Researcher: What is the target, and where does the binder sit?

Modeller: It is a RelE/ParE family toxin from a type II toxin-antitoxin system in Sphaerotilaceae. The binder, a nanobody, covers a loop, the end of the helix preceding it and the neighbouring strands. All structures and outcomes here are computed predictions, untested by experiment.

Researcher: These are the sequences, each numbered consecutively rather than by an antibody scheme.

Target: MKLSSLQIEPEPLTALTVEAGKLLAAGKFSDLAERLGYAVALGRNPATAIQEDLRSSLAELGDTQLDYGAEPATRVKYFKPNDNNLYAVVECVLATTGGHGVLIELVVFGGGNEFHATLEQVSAAA

Starting nanobody: QVQLVESGGGLVQAGGSLRLSCAASGFTFSNYFMGWYRQAPGKEREFVAAISWPLGRPYYADSVKGRFTISRDNAKNTVYLQMNSLKPEDTAVYYCAVYDPYRPDPTKQYFYWGQGTQVTVSS

Backbone model:
Amino acid sequence: MKLSSLQIEPEPLTALTVEAGKLLAAGKFSDLAERLGYAVALGRNPATAIQEDLRSSLAELGDTQLDYGAEPATRVKYFKPNDNNLYAVVECVLATTGGHGVLIELVVFGGGNEFHATLEQVSAAA
Amino acid sequence: QVQLVESGGGLVQAGGSLRLSCAASGFTFSNYFMGWYRQAPGKEREFVAAISWPLGRPYYADSVKGRFTISRDNAKNTVYLQMNSLKPEDTAVYYCAVYDPYRPDPTKQYFYWGQGTQVTVSS
């Protein structure tokens, strides 16, 4: 997803990541993949890969579904200038109905007036 | 034009080690996911390991986790796979792969593949 320099502030990034979490919890895997991709699809179809990794994460936790109504915990981490143009990572822990968490991560790259966000991880939270 | 050339394959006894290399050219190496996939005879190509960009985070198939290590040297345009504690079930053709997850269509993953290098692990 392409971002402007206004969309890389903490509040817009948090809102984007919460929206990604809502799409995930609603089972809207194709919409999520279309918006943010899935960097770790690793040869799978991105929407299918998101669904499989969510299912595996829930199974690892002994849970069946995300708690759509729970407020997710988010954290934005900014990076100093670097050779890889890594700008930020947004971590979001989505509550499960069993009282556990699923982590999603957005990775933000770029500089100047052009930034990009992609979904990199859907995994069981530690 | 993208070129990926694998090397370092061969015959090794179970418990042994090999290091695969993949030399890349024809693109800006530092902006891509790099990975290793393998295919045994009569089986589908399967994921082995990948290293992300820009985080540089490694990802492994469960079957190789703890035994294989992927690394990347951007100065040499090369990705490596260190394979330790090799098992007969690791026998396959190993392919280097590259793709850009940040292309305009995030619902597609466009892979470029190398020619493959044979790894044979004898019992």

Trial 1 is P54→T/Y99→W/F111→L in the nanobody. How does it fare?

Modeller: Predicted affinity is lower than for the start, which remains the running best. In CDR2, P54 lies against target N84, L86, V107 and F109, while threonine keeps only F109. In CDR3, tryptophan lacks the hydroxyl of Y99 and loses its hydrogen bond to the target's A39 backbone. Leucine lets go of target G43. Any of these losses could matter.

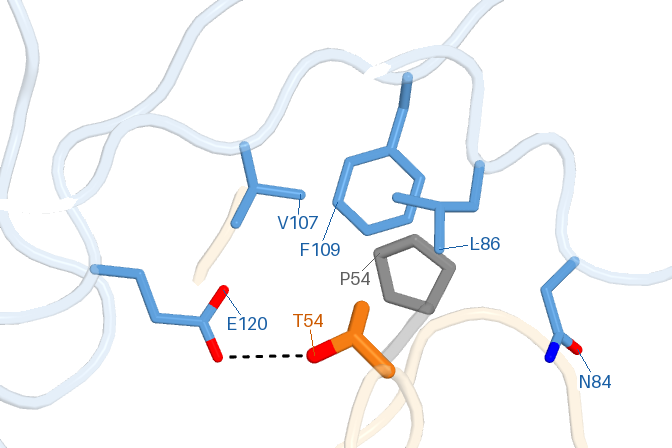
P54→T near target N84, L86, V107 and F109, with the old side chain gray, the new one orange and target residues blue. Each close-up shows one of several predicted models, with close polar atoms joined by dashes; the discussion ignores those that don't recur across predictions.

Researcher: What about S52→Y/P54→D/P106→V?

Modeller: Predicted binding is much weaker. Y52 preserves the serine's hydrogen bond to target E120, but D54 has no lasting contact, plausibly because a charge suits that largely nonpolar patch poorly. In CDR3, P106 rests on target E34, whereas valine only grazes M1, L36 and G37.

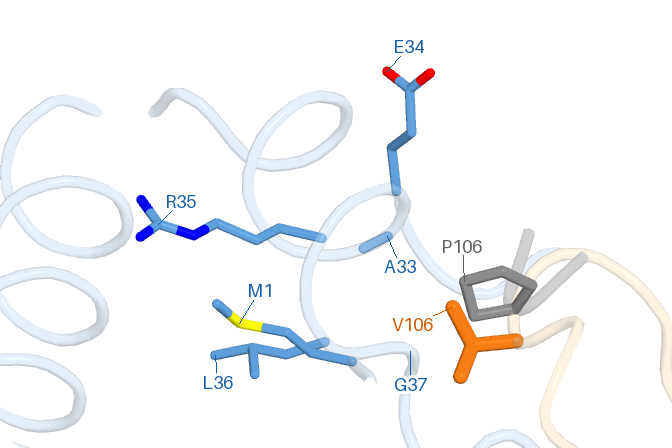
P106→V near target M1, E34, L36 and G37.

Researcher: And T107→S alone?

Modeller: Predicted affinity is essentially unchanged, so the start stays. Both side chains touch target E34, suggesting that this CDR3 threonine's methyl group is dispensable.

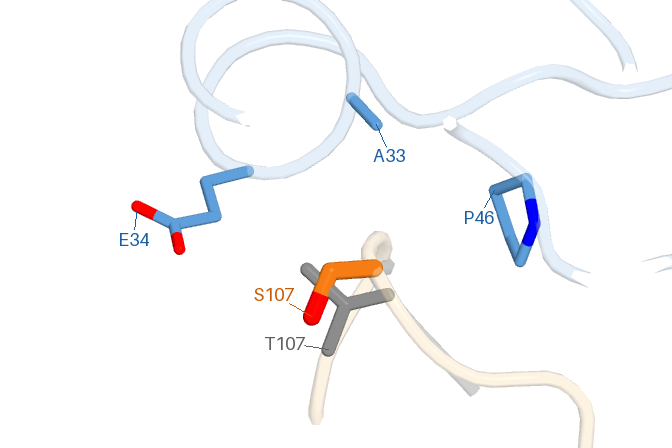
T107→S near target A33, E34 and P46.

Researcher: How does Y59→M/Y99→F/P101→N do?

Modeller: It underperforms badly in silico. Removing the tyrosine hydroxyls costs the hydrogen bonds from CDR2's Y59 to target E120 and from Y99 to the target's A39 backbone. N101 bonds to that backbone instead, and M59 and F99 touch target L42, but this apparently does not compensate.

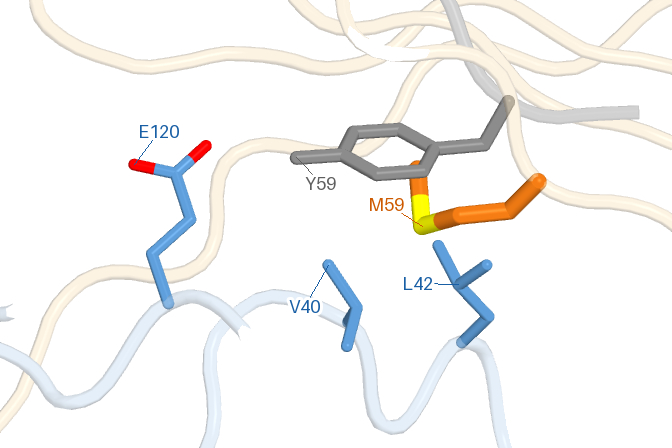
Y59→M near target V40, L42 and E120.

Researcher: What does P101→G do?

Modeller: It is predicted to boost binding and becomes the running best. The CDR3 proline sits against target A39, which glycine merely brushes. However, binder Y102 gains a hydrogen bond to target E120 as S52 loses its own, and binder F33 reaches target L42. Glycine's flexibility may let its neighbours settle better.

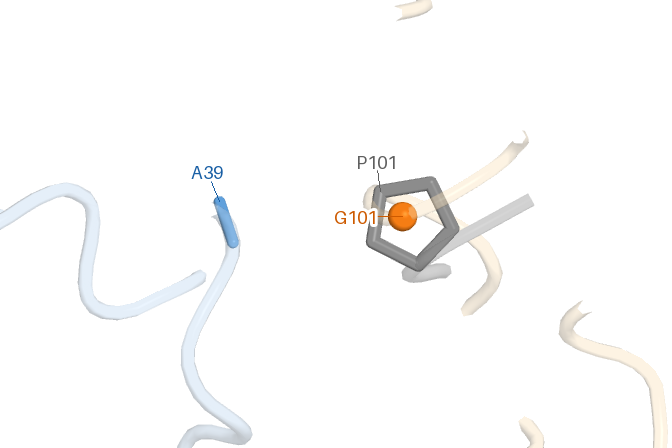
P101→G beside target A39.

Researcher: What happens with R103→P on that design?

Modeller: Predicted binding stays about level, and the substitution is not kept. The arginine has no lasting contact, and proline only skims target H116. A new backbone hydrogen bond from binder Y102 to H116 brings no evident benefit.

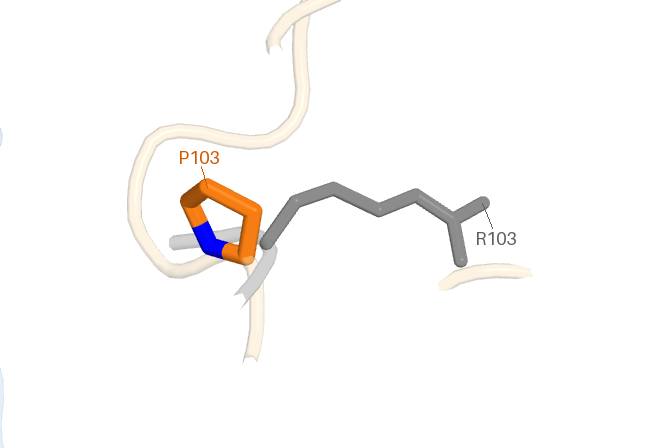
R103→P, with no target residue close enough to draw.

Researcher: And Y110→T?

Modeller: It performs like the running best in silico and is set aside. Neither side chain at this CDR3 position engages the target, which probably explains the indifference.

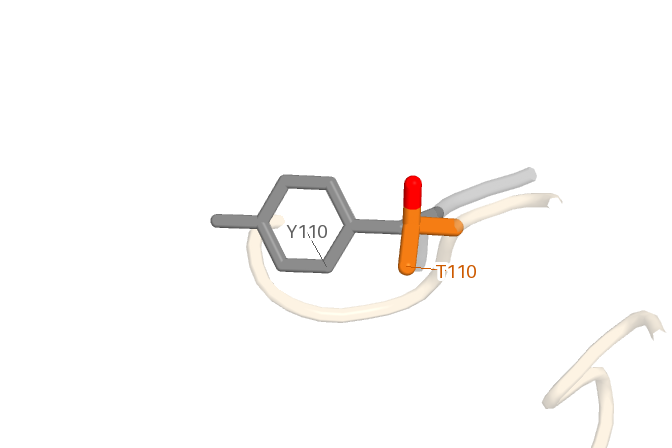
Y110→T, with no target residue within drawing range.

Researcher: What comes of W53→N/Y59→S?

Modeller: Predicted affinity hardly moves, so the running best stands. Tryptophan and asparagine at CDR2 position 53 both just graze target N84. S59 gives up the tyrosine's E120 hydrogen bond and most of its contact with target V40, so Y59 seems dispensable in this setting.

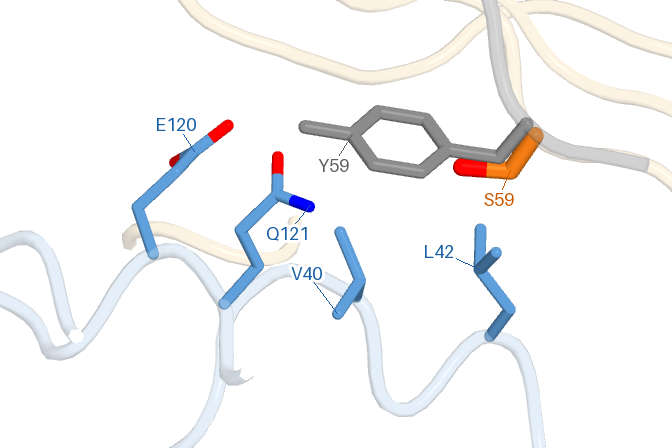
Y59→S near target V40, L42, E120 and Q121.

Researcher: How about W53→L/R103→P/T107→S?

Modeller: This outperforms the running best in silico, and all three substitutions carry forward. L53 still only grazes target N84, P103 skims H116 and T118, and position 107 makes no lasting contact before or after. The gains lie elsewhere: binder Y99 regains its bond to the A39 backbone, Y102 bonds through its backbone to H116, and L55 meets E120. R103→P and T107→S are each neutral in earlier trials, but W53→L is never tested alone, so it may be the combination that helps.

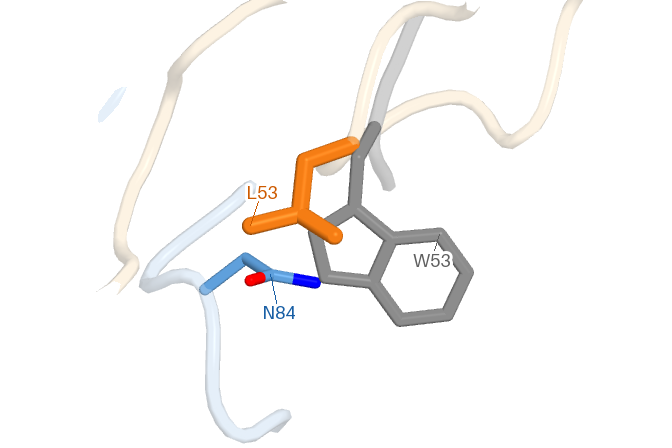
W53→L beside target N84.

Researcher: What does A50→R/L55→T/P106→I give?

Modeller: Predicted affinity is far lower, and the binder cannot be placed reliably, so its new contacts are unknown. Beforehand, A50 in CDR2 lies near target L42, L55 touches L86 and E120, and P106 rests on L36 and G37. A bulky, charged arginine might crowd L42, and threonine offers less nonpolar surface than leucine, but these are conjectures.

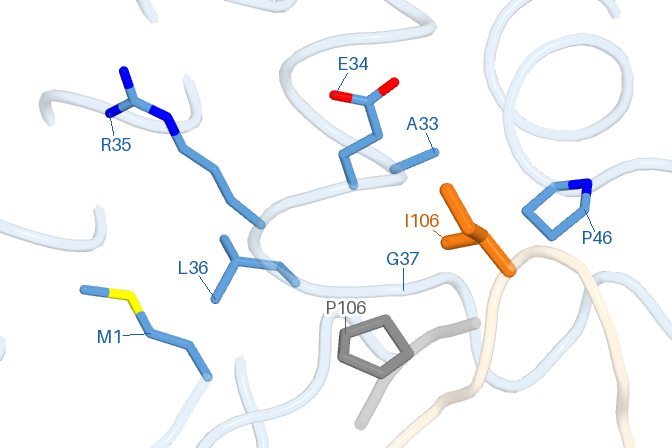
P106→I, with the variant overlaid on the earlier pose, near target E34, L36 and G37.

Researcher: And L53→A/P104→E?

Modeller: Predicted binding is much the same, and neither substitution is kept. Alanine loses a faint touch on target N84, and glutamate loses the CDR3 proline's contact with H116. Both contacts look peripheral, though new ones from binder A50 to L42 and P54 to L86 may offset them.

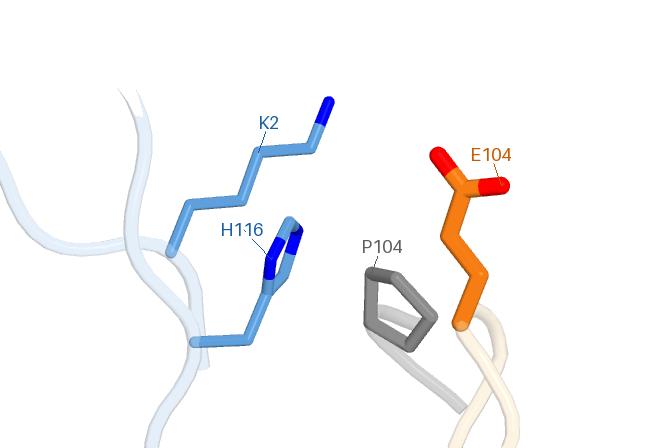
P104→E near target K2 and H116.

Researcher: How does Y59→W/Y102→R/P103→E turn out?

Modeller: It is predicted to diminish binding sharply. Y102 spans target A39, F109, T118 and E120, with hydrogen bonds to E120 and H116. Arginine keeps F109 and forms a salt bridge with E120 but loses the rest, suggesting that charge pairing cannot replace the ring's broad fit. However, W59 also drops its E120 bond and E103 makes no lasting contact, so the cause is not isolated.

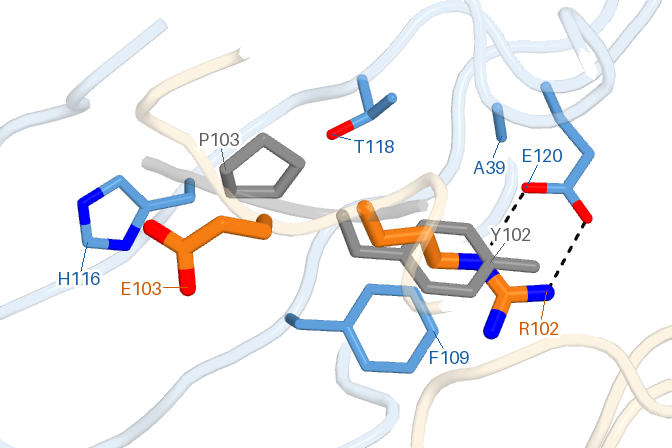
Y102→R/P103→E near target A39, F109, H116, T118 and E120.

Researcher: What about D100→N/Y110→T?

Modeller: Predicted affinity is higher, making this the running best. Neither CDR3 position holds the target before or after. Binder S30 gains contact with target N84 while N31 loses a hydrogen bond there, which does not explain the result. Since Y110→T alone is neutral on an earlier design, removing the charge of D100 may help, perhaps by altering the loop's shape.

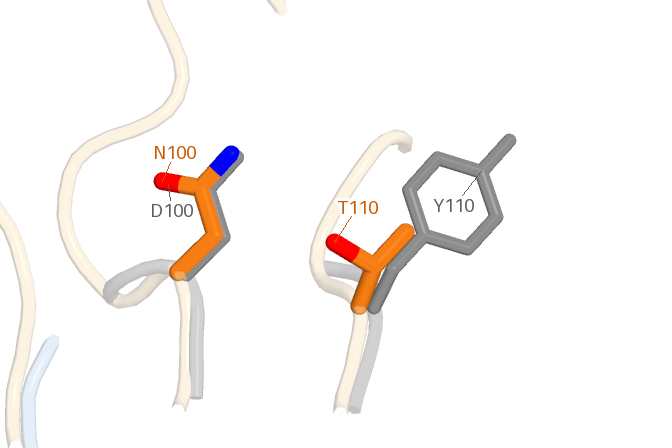
D100→N/Y110→T, with no target residue near enough to show.

Researcher: And Y99→N/P106→T?

Modeller: It underperforms by a wide margin in silico. Y99 bonds to the backbone of target A39 and L42, while the shorter asparagine makes no lasting contact. T106 keeps target E34 but trades the proline's L36 and G37 for A33. Contacts also shift in CDR1 and CDR2, suggesting that the whole binder sits differently.

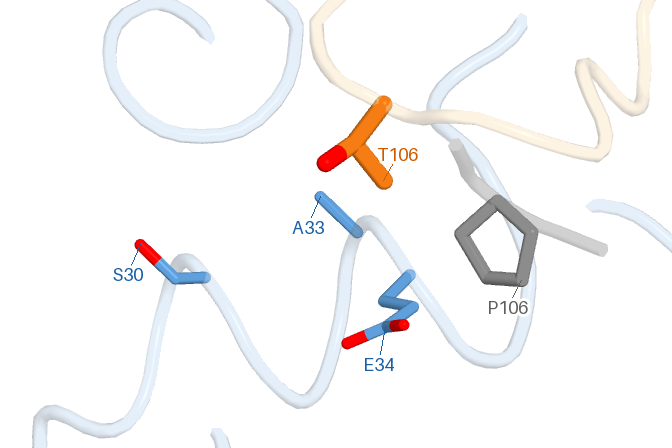
P106→T, with the old binder overlaid on the new pose, near target S30, A33 and E34.

Researcher: What is the effect of F29→M/P54→I?

Modeller: Predicted binding is far weaker. Position 29 in CDR1 stays off the target. I54 keeps the proline's contacts with target N84 and F109 and adds L86, yet binder Y99 loses its hydrogen bonds to the target loop. Losing proline's rigidity or F29's support of the fold could shift the binder.

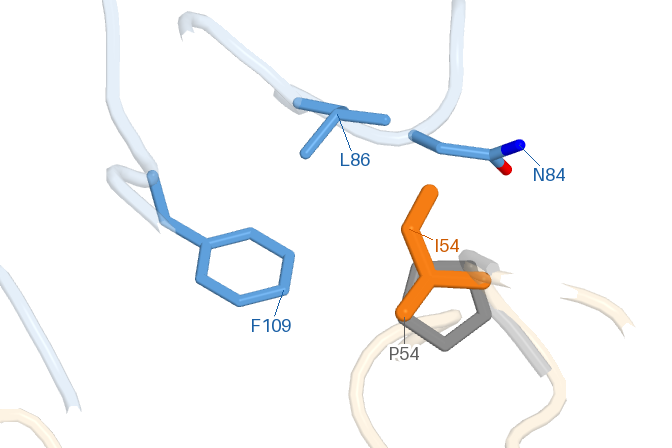
P54→I near target N84, L86 and F109.

Researcher: Which design is best overall?

Modeller: The one carrying W53→L/D100→N/P101→G/R103→P/T107→S/Y110→T. Its predicted affinity is far higher than the start's, and its interface is modelled with confidence.

Final nanobody: QVQLVESGGGLVQAGGSLRLSCAASGFTFSNYFMGWYRQAPGKEREFVAAISLPLGRPYYADSVKGRFTISRDNAKNTVYLQMNSLKPEDTAVYYCAVYNGYPPDPSKQTFYWGQGTQVTVSS

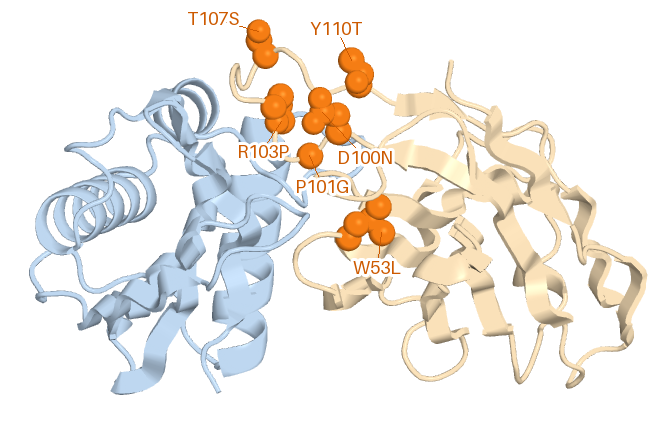
The final complex, with the target pale blue, the binder pale orange and side chains that differ from the start as orange spheres.

Researcher: What does this target want from a binder?

Modeller: The predictions favor aromatic residues around the target's A39 to G43 loop: binder F33, framework Y37 and F47, Y99 and F111, with the tyrosines hydrogen bonding to its backbone. On the strands, they favor a tyrosine at 102, covering target F109 and T118 and bonding to E120. Binder P54 and L55 supply nonpolar surface by target F109 and L86, R57 pairs with E105, and P106 rests at the helix end. Y59 also reaches V40 and E120, but appears less essential.

Around these anchors, the predictions favor a flexible glycine at 101 and possibly an uncharged residue at 100, while 53, 104, 107 and 110 tolerate change. They argue against replacing P54, Y99, Y102 or P106: every variant that does so underperforms in silico, though always with other substitutions present.